The target was a ferredoxin from Streptomyces.

Target sequence: MRVTVDSEQCVGAGQCVLNAPEVFDQDDDGVVVLLRAEPDERDHEAVRTAGDLCPSASVVLQED

Starting minibinder sequence: DSERSKELIKRLKEAYERAEELVEELKKYDNKGKKIERRKYAIIFSKELIKAVKDIRNSGEFSEEEVKKLKLMERYYRKRVRYNERVLKELENQ

In silico complex, binder last:
């Protein structure tokens, strides 16, 4: 699994950090920060949830 | 978990529509304005999600284990509301 974020589209909802704190953070502006582009397998479900709930499609997953 | 997410998304339609509009509107703001509008949206999203989580956990359609997870999620989002309200107040006072 590989993760990318689009910080320009980020509206600051913050659910990605809440769901997957090992993979995402927020900067001082409330914009998503990617901590790990290749999350550990144990975090894959949380990352999928973050991608599903992202209101501005700022979290993009590649499952191959 | 996928079923929980699907039910949350259904109840967040309005918040998602606002996000789509906000993505374009953010381009018009300076850096301070972007910070302010993101914090406003984070509060709106969190409040809508708290409401959705409460509705889902009270529906009787989910197991006790899933209800426990939803209660934890609700608690986290309530903290996020308070945090973002504090940050927003500070930004608007600058």
């Amino acid at each position: 699994m590989r993760v990318t974020v689009d910080s320009e589209q980020c509206v600051g909802a913050g659910q990605c950090v809440l769901n997957a704190p090992e993979v995402f953070d927020q900067d001082d502006d409330g914009v998503v920060v990617l901590l790990r582009a290749e999350p550990d397998e144990r975090d894959h479900e949380a990352v999928r949830t973050a991608g599903d709930l992202c209101p501005s499609a700022s979290v993009v997953l590649q499952e191959d | 978990d996928s079923e929980r997410s699907k039910e949350l998304i259904k109840r967040l339609k309005e918040a998602y529509e606002r996000a789509e509009e906000l993505v374009e509107e953010l381009k018009k703001y300076d850096n301070k304005g972007k910070k302010i509008e993101r914090r406003k949206y984070a509060i709106i999203f969190s409040k809508e999600l708290i409401k959705a989580v409460k509705d889902i956990r009270n529906s009787g359609e989910f197991s006790e284990e899933e209800v426990k997870k939803l209660k934890l999620m609700e608690r986290y989002y309530r903290k996020r509301v308070r945090y973002n309200e504090r940050v927003l107040k500070e930004l608007e006072n600058q």

All structures and effects on binding described here came from computation rather than experiment.

## Trial 1: Y16H, L22F, R38W, Y41K

Together, Y16H, L22F, R38W and Y41K sharply reduced predicted binding. In the starting binder, Tyr16 on helix 1 hydrogen-bonded to the backbone of target Leu53 and packed against Leu53 and Pro55. Binder Leu22, Arg38 and Tyr41 all lay against target Val11, and Arg38 also hydrogen-bonded to the target's Cys10 backbone. The variant had no reliable bound arrangement. Crowding or added charge around this nonpolar patch may have been responsible, but no substitution could be singled out.

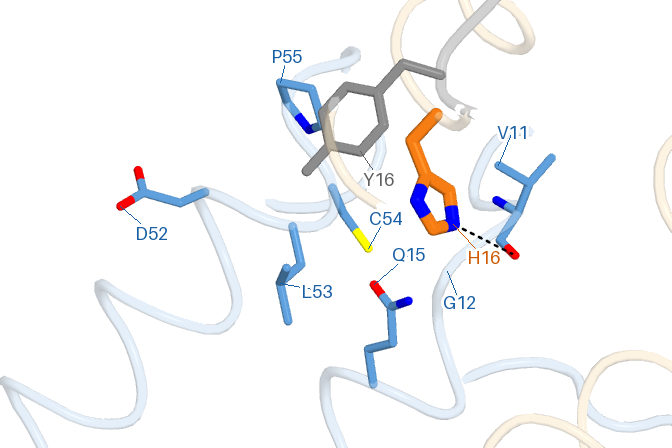
Y16H is shown near target Leu53 and Pro55, with the old side chain in gray, the new one in orange and target residues in blue. Throughout, dashed lines are the polar contacts of just the one model drawn; some don't hold up in repeat predictions, and the text doesn't count them.

## Trial 2: V23Q, A42V, F45I, Y77H

The modelled interaction became much weaker with V23Q, A42V, F45I and Y77H. Binder Val23 had contacted target Gln9, Ala42 had grazed target Gly12 and Ala13, Phe45 had covered target Ala13, Gln15 and Pro55, and Tyr77 had rested on target Gln15 and Leu18. The variant could not be placed with confidence. Branched side chains at 42 and 45 may have fitted poorly against the target loop, although the individual effects were unresolved.

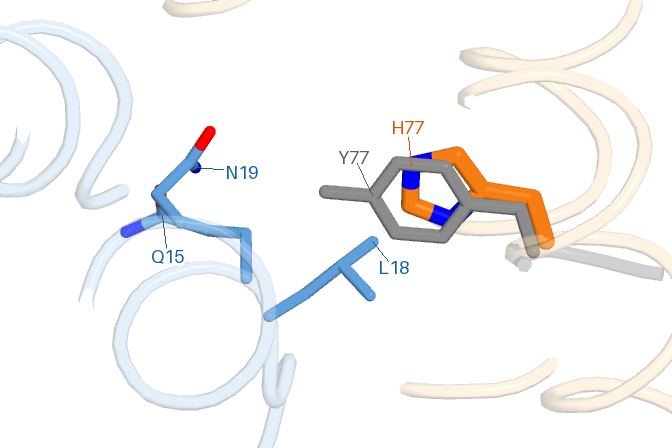
Y77H is shown near target Gln15 and Leu18, with the variant overlaid on the parent's pose.

## Trial 3: K40L

K40L alone was computed to be highly unfavorable. Lys40, on binder helix 2, had no persistent contact with the target, yet the leucine variant lacked a dependable binding mode. The contacts did not explain this result, and the starting design remained the parent sequence.

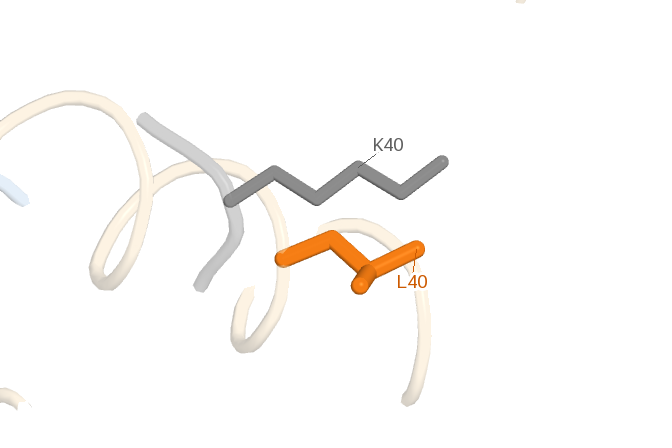
K40L is shown with the variant overlaid on the parent's pose and no target residue near enough to draw.

## Trial 4: Y16M, R39T, Y76E, Y77I

Predicted binding improved with Y16M, R39T, Y76E and Y77I, and all four were carried forward. Binder Met16 kept the packing on target Leu53 and Pro55 without tyrosine's hydrogen bond. Thr39 gave up the arginine's bond to the target's Asp28 backbone, while on helix 3, Glu76 and Ile77 only brushed target Leu18, where the tyrosines had packed.

Elsewhere, binder Lys35 exchanged its salt bridge with target Asp29 for a hydrogen bond to the Asp28 backbone. Binder Ser5 gained contact with target Asp52, and binder Ala19 with target Ser56. The less bulky side chains may have let the helices settle differently, but the gain could be assigned only to the group.

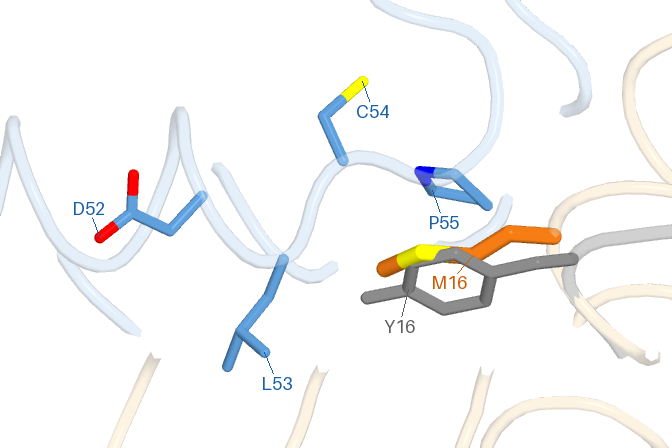
Y16M is shown beside target Asp52, Leu53, Cys54 and Pro55.

## Trial 5: L22F, Y41M, L49Q, I77Y

A variant carrying L22F, Y41M, L49Q and I77Y was predicted to bind far worse. In the parent sequence, Leu22 packed on target Val11, and Tyr41 spanned target Val11, Ala13 and Pro55. Binder Leu49 lightly touched target Gln15 and Leu53, as Ile77 did target Leu18. No trustworthy complex emerged. As in trial 1, positions 22 and 41 had both changed, which suggested that the packing around target Val11 was sensitive.

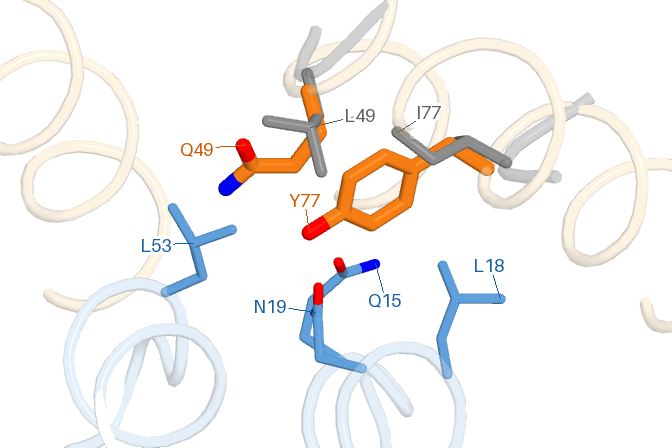
I77Y and L49Q are shown near target Gln15, Leu18 and Leu53, with the variant overlaid on the parent's pose.

## Trial 6: M16Y, E76F

M16Y with E76F lowered predicted affinity. Binder Tyr16 recovered its hydrogen bond to the target's Leu53 backbone, and Phe76 and Ile77 both packed on target Leu18. However, binder Ala19 lost contact with target Ser56, and binder Ala42 with target Ala13. The aromatic rings may have made local contacts at the expense of close approach elsewhere.

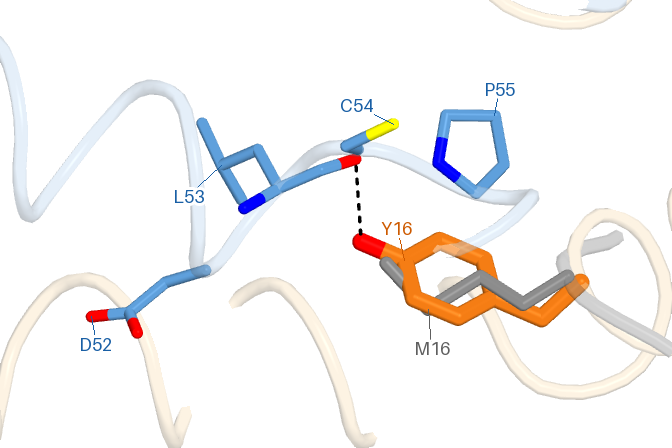
M16Y is shown beside target Asp52, Leu53, Cys54 and Pro55.

## Trial 7: E20Y

With E20Y, the modelled interaction became stronger, and the substitution was retained. Glu20 on binder helix 1 had made no lasting target contact, whereas tyrosine packed against target Ser56. The ring probably extended the contact surface along the loop containing target Pro55. Removing a negative charge near an acidic target may also have helped.

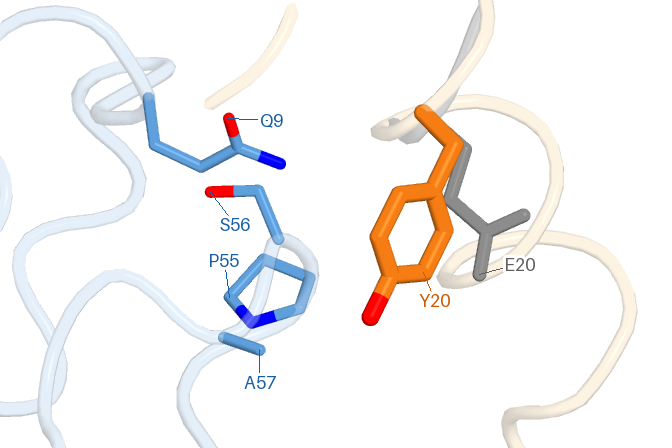
E20Y is shown near target Gln9, Pro55, Ser56 and Ala57.

## Trial 8: A19T, Y20E, F45M, E76M

Predicted binding fell steeply when A19T, Y20E, F45M and E76M were combined. Binder Ala19 had sat against target Pro55 and Ser56, Tyr20 against Ser56, and Phe45 against Ala13, Gln15 and Pro55. Binder Glu76 had only skimmed target Leu18. The variant's position on the target was uncertain. Y20E undid the preceding gain, and a larger residue at 19 or loss of the ring at 45 may have further disturbed packing around target Pro55.

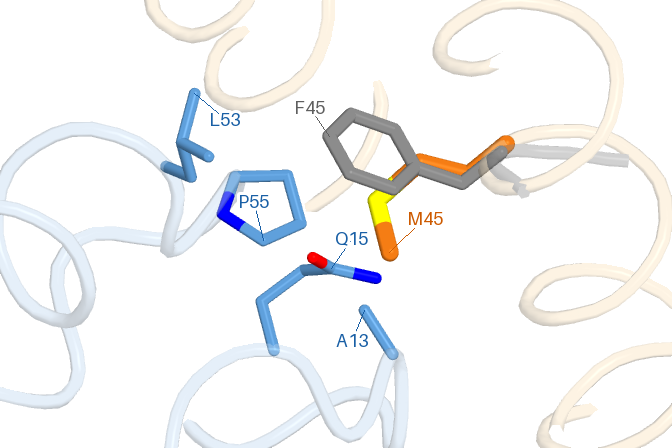
F45M is shown near target Ala13, Gln15 and Pro55, with the variant overlaid on the parent's pose.

## Trial 9: Y41M

On its own, Y41M gave a much lower predicted affinity. Tyr41 on binder helix 2 had bridged target Val11, Ala13 and Pro55, and the methionine variant had no well-defined bound position. A flexible nonpolar chain apparently could not replace the broad, rigid ring. This agreed with trials 1 and 5, both of which had also removed the tyrosine.

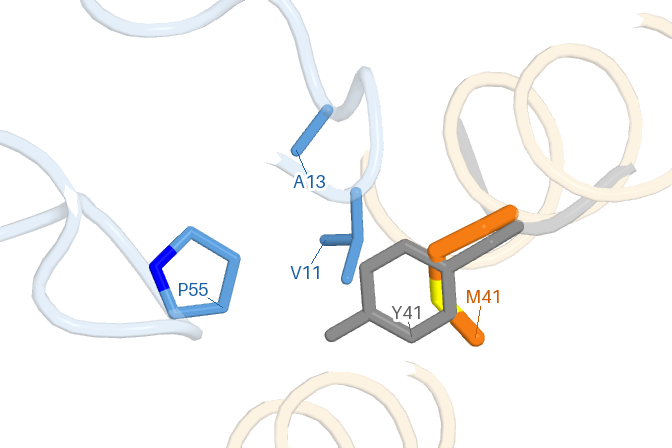
Y41M is shown near target Val11, Ala13 and Pro55.

## Trial 10: F45L, L49M

The pair F45L and L49M was computed to be strongly unfavorable. Binder Phe45 had packed on target Ala13, Gln15 and Pro55, while Leu49 had made marginal contact with target Gln15. No convincing complex was obtained. Isoleucine, methionine and leucine at 45 had now each accompanied a large predicted loss, suggesting a preference for the aromatic ring, although none was tested alone.

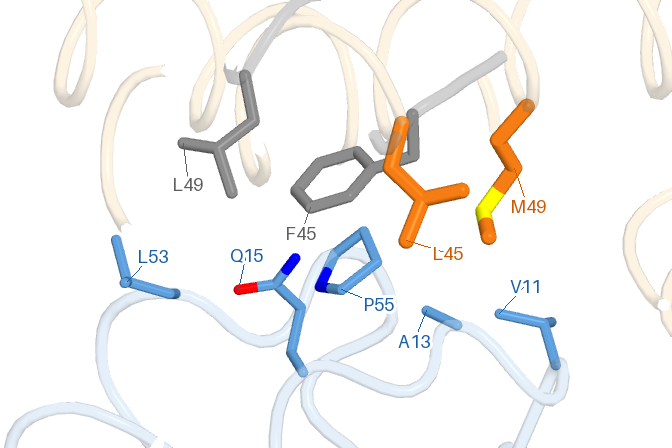
F45L and L49M are shown near target Ala13, Gln15, Leu53 and Pro55.

## Trial 11: S46N

The S46N variant was predicted to bind better and became the parent sequence. Ser46 on binder helix 2 had scarcely reached target Gln15. The longer asparagine, whose amide can both donate and accept hydrogen bonds, bonded to target Gln15 and the Ala13 backbone. These interactions evidently outweighed the lost packing of binder Leu26, Tyr41 and Phe45 on target Val11, Ala13 and Gln15, respectively.

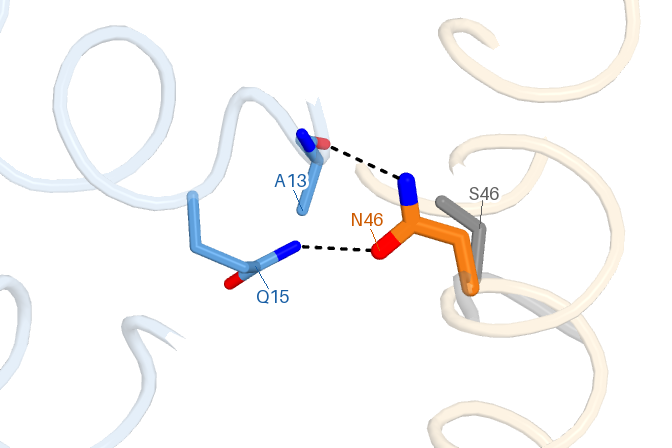
S46N is shown beside target Ala13 and Gln15.

## Trial 12: M16Y, E76F

Introduced into the new parent sequence, M16Y and E76F greatly weakened the modelled interaction. Like methionine, binder Tyr16 packed on target Leu53 and Pro55, and this time it hydrogen-bonded to the target's Asp52 backbone. Phe76 reached target Leu18 only marginally, as glutamate had. The contacts did not account for the size of the loss, but as in trial 6, an added hydrogen bond did not ensure better predicted binding.

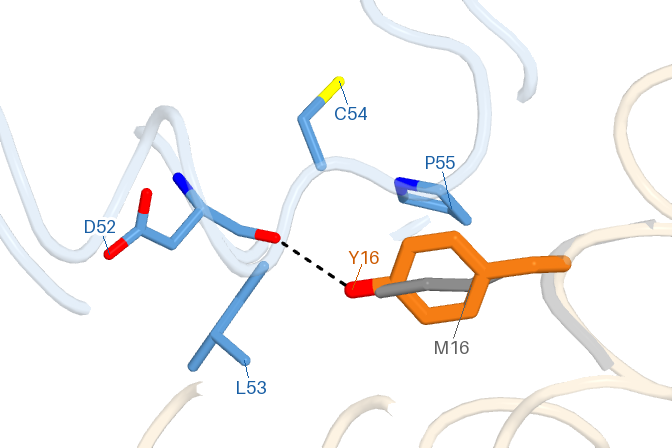
M16Y is shown next to target Asp52, Leu53, Cys54 and Pro55.

## Trial 13: T39R

Restoring arginine through T39R reduced predicted binding. Binder Thr39 had made no stable target contact, and arginine only grazed target Asp27, Asp28 and Gly30. Binder Lys35 regained its salt bridge with target Asp29 but lost its hydrogen bond to the Asp28 backbone, reversing the exchange seen in trial 4. Despite its complementary charge, arginine may have drawn the lysine away from a better arrangement on this acidic loop.

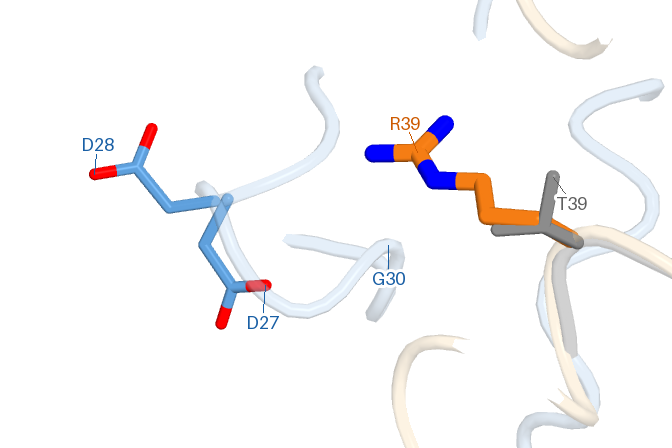
T39R is shown near target Asp27, Asp28 and Gly30.

## Trial 14: I9V, R80K

Predicted affinity was higher with I9V and R80K, and both were kept. Val9 on binder helix 1 packed on target Asp52, as isoleucine had. On helix 3, Lys80 preserved arginine's hydrogen bond to target Gln26 and added packing on target Leu18. Lysine's hydrocarbon stem and charged tip plausibly suited these neighboring nonpolar and polar residues, though a contribution from I9V could not be excluded.

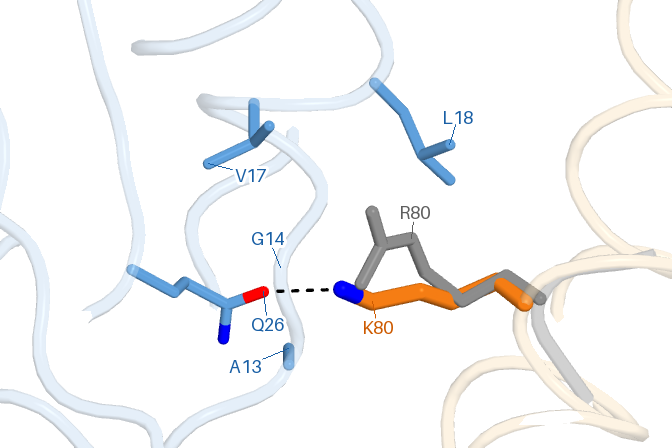
R80K is shown near target Gly14, Leu18 and Gln26.

## Trial 15: K80L

K80L made the modelled interaction weaker. Binder Leu80 packed on target Gly14 but lost both the Leu18 contact and the Gln26 hydrogen bond, and new packing of binder Glu76 on target Leu18 did not compensate. Position 80 appeared to need a long side chain with a hydrogen-bond donor, which both lysine and arginine supplied.

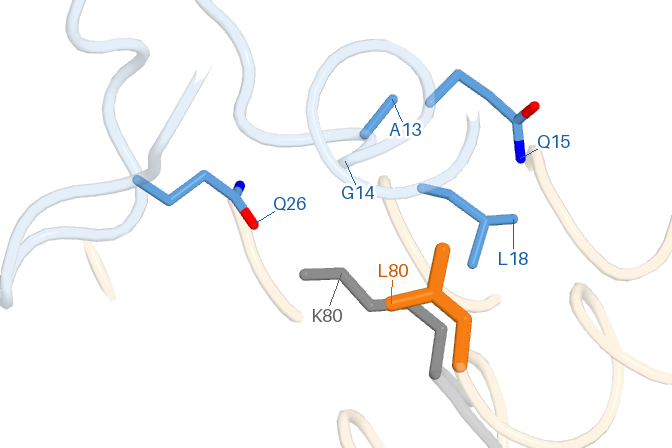
K80L is shown near target Gly14, Leu18 and Gln26.

## Trial 16: K35L

With K35L, the design was predicted to bind much worse. Lys35 on binder helix 2 had formed a salt bridge and a backbone hydrogen bond with target Asp28, whereas leucine kept only the packing on target Asp29. On helix 1, binder Ser5 and Leu8 also lost contact with target Asp52 and Leu53, respectively. The lysine therefore seemed to help anchor the whole binder, with a likely cost at distant contacts when it was removed.

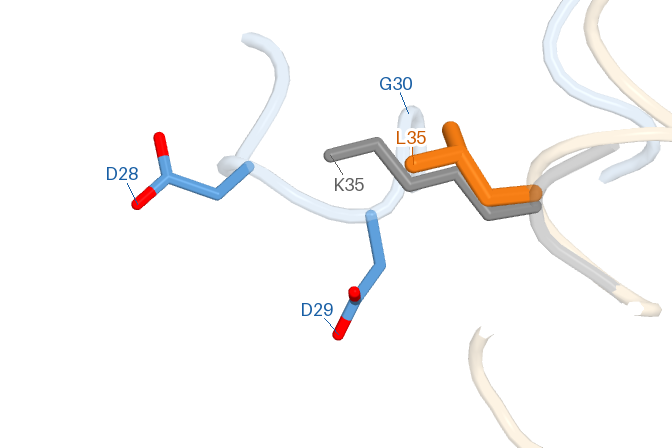
K35L is shown beside target Asp28, Asp29 and Gly30.

## Final design and target preferences

The best design came from trial 14 and carried I9V, Y16M, E20Y, R39T, S46N, Y76E, Y77I and R80K. It had a confidently modelled interface and was predicted to bind far better than the starting design.

Final sequence: DSERSKELVKRLKEAMERAYELVEELKKYDNKGKKIERTKYAIIFNKELIKAVKDIRNSGEFSEEEVKKLKLMEREIRKKVRYNERVLKELENQ

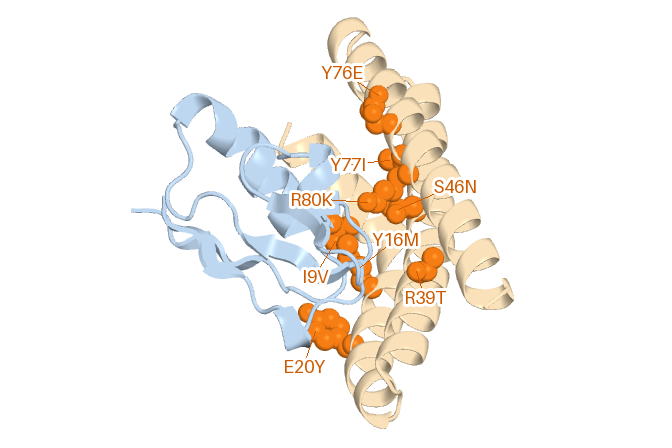
The final complex is shown with the target in pale blue, the binder in pale orange and side chains that differ from the start as orange spheres.

The predictions favored close nonpolar packing over target Val11, Ala13, Leu53 and Pro55. Binder Tyr41 was the best-supported part of this patch, with Phe45, Met16, Ala19 and Leu22 supported only by combined substitutions. Tyr20 extended the surface to target Ser56. Around it, the predictions favored well-placed polar groups: Lys35 at target Asp28, Asn46 at target Ala13 and Gln15, and Lys80 at target Gln26. Binder Arg38, never changed alone, bonded to the target backbone at Cys10 and Asp29.

The predictions argued against replacing the rings at binder positions 41 and 45 with nonaromatic chains, placing leucine at 35, 40 or 80, restoring arginine at 39, and pairing Tyr16 with Phe76.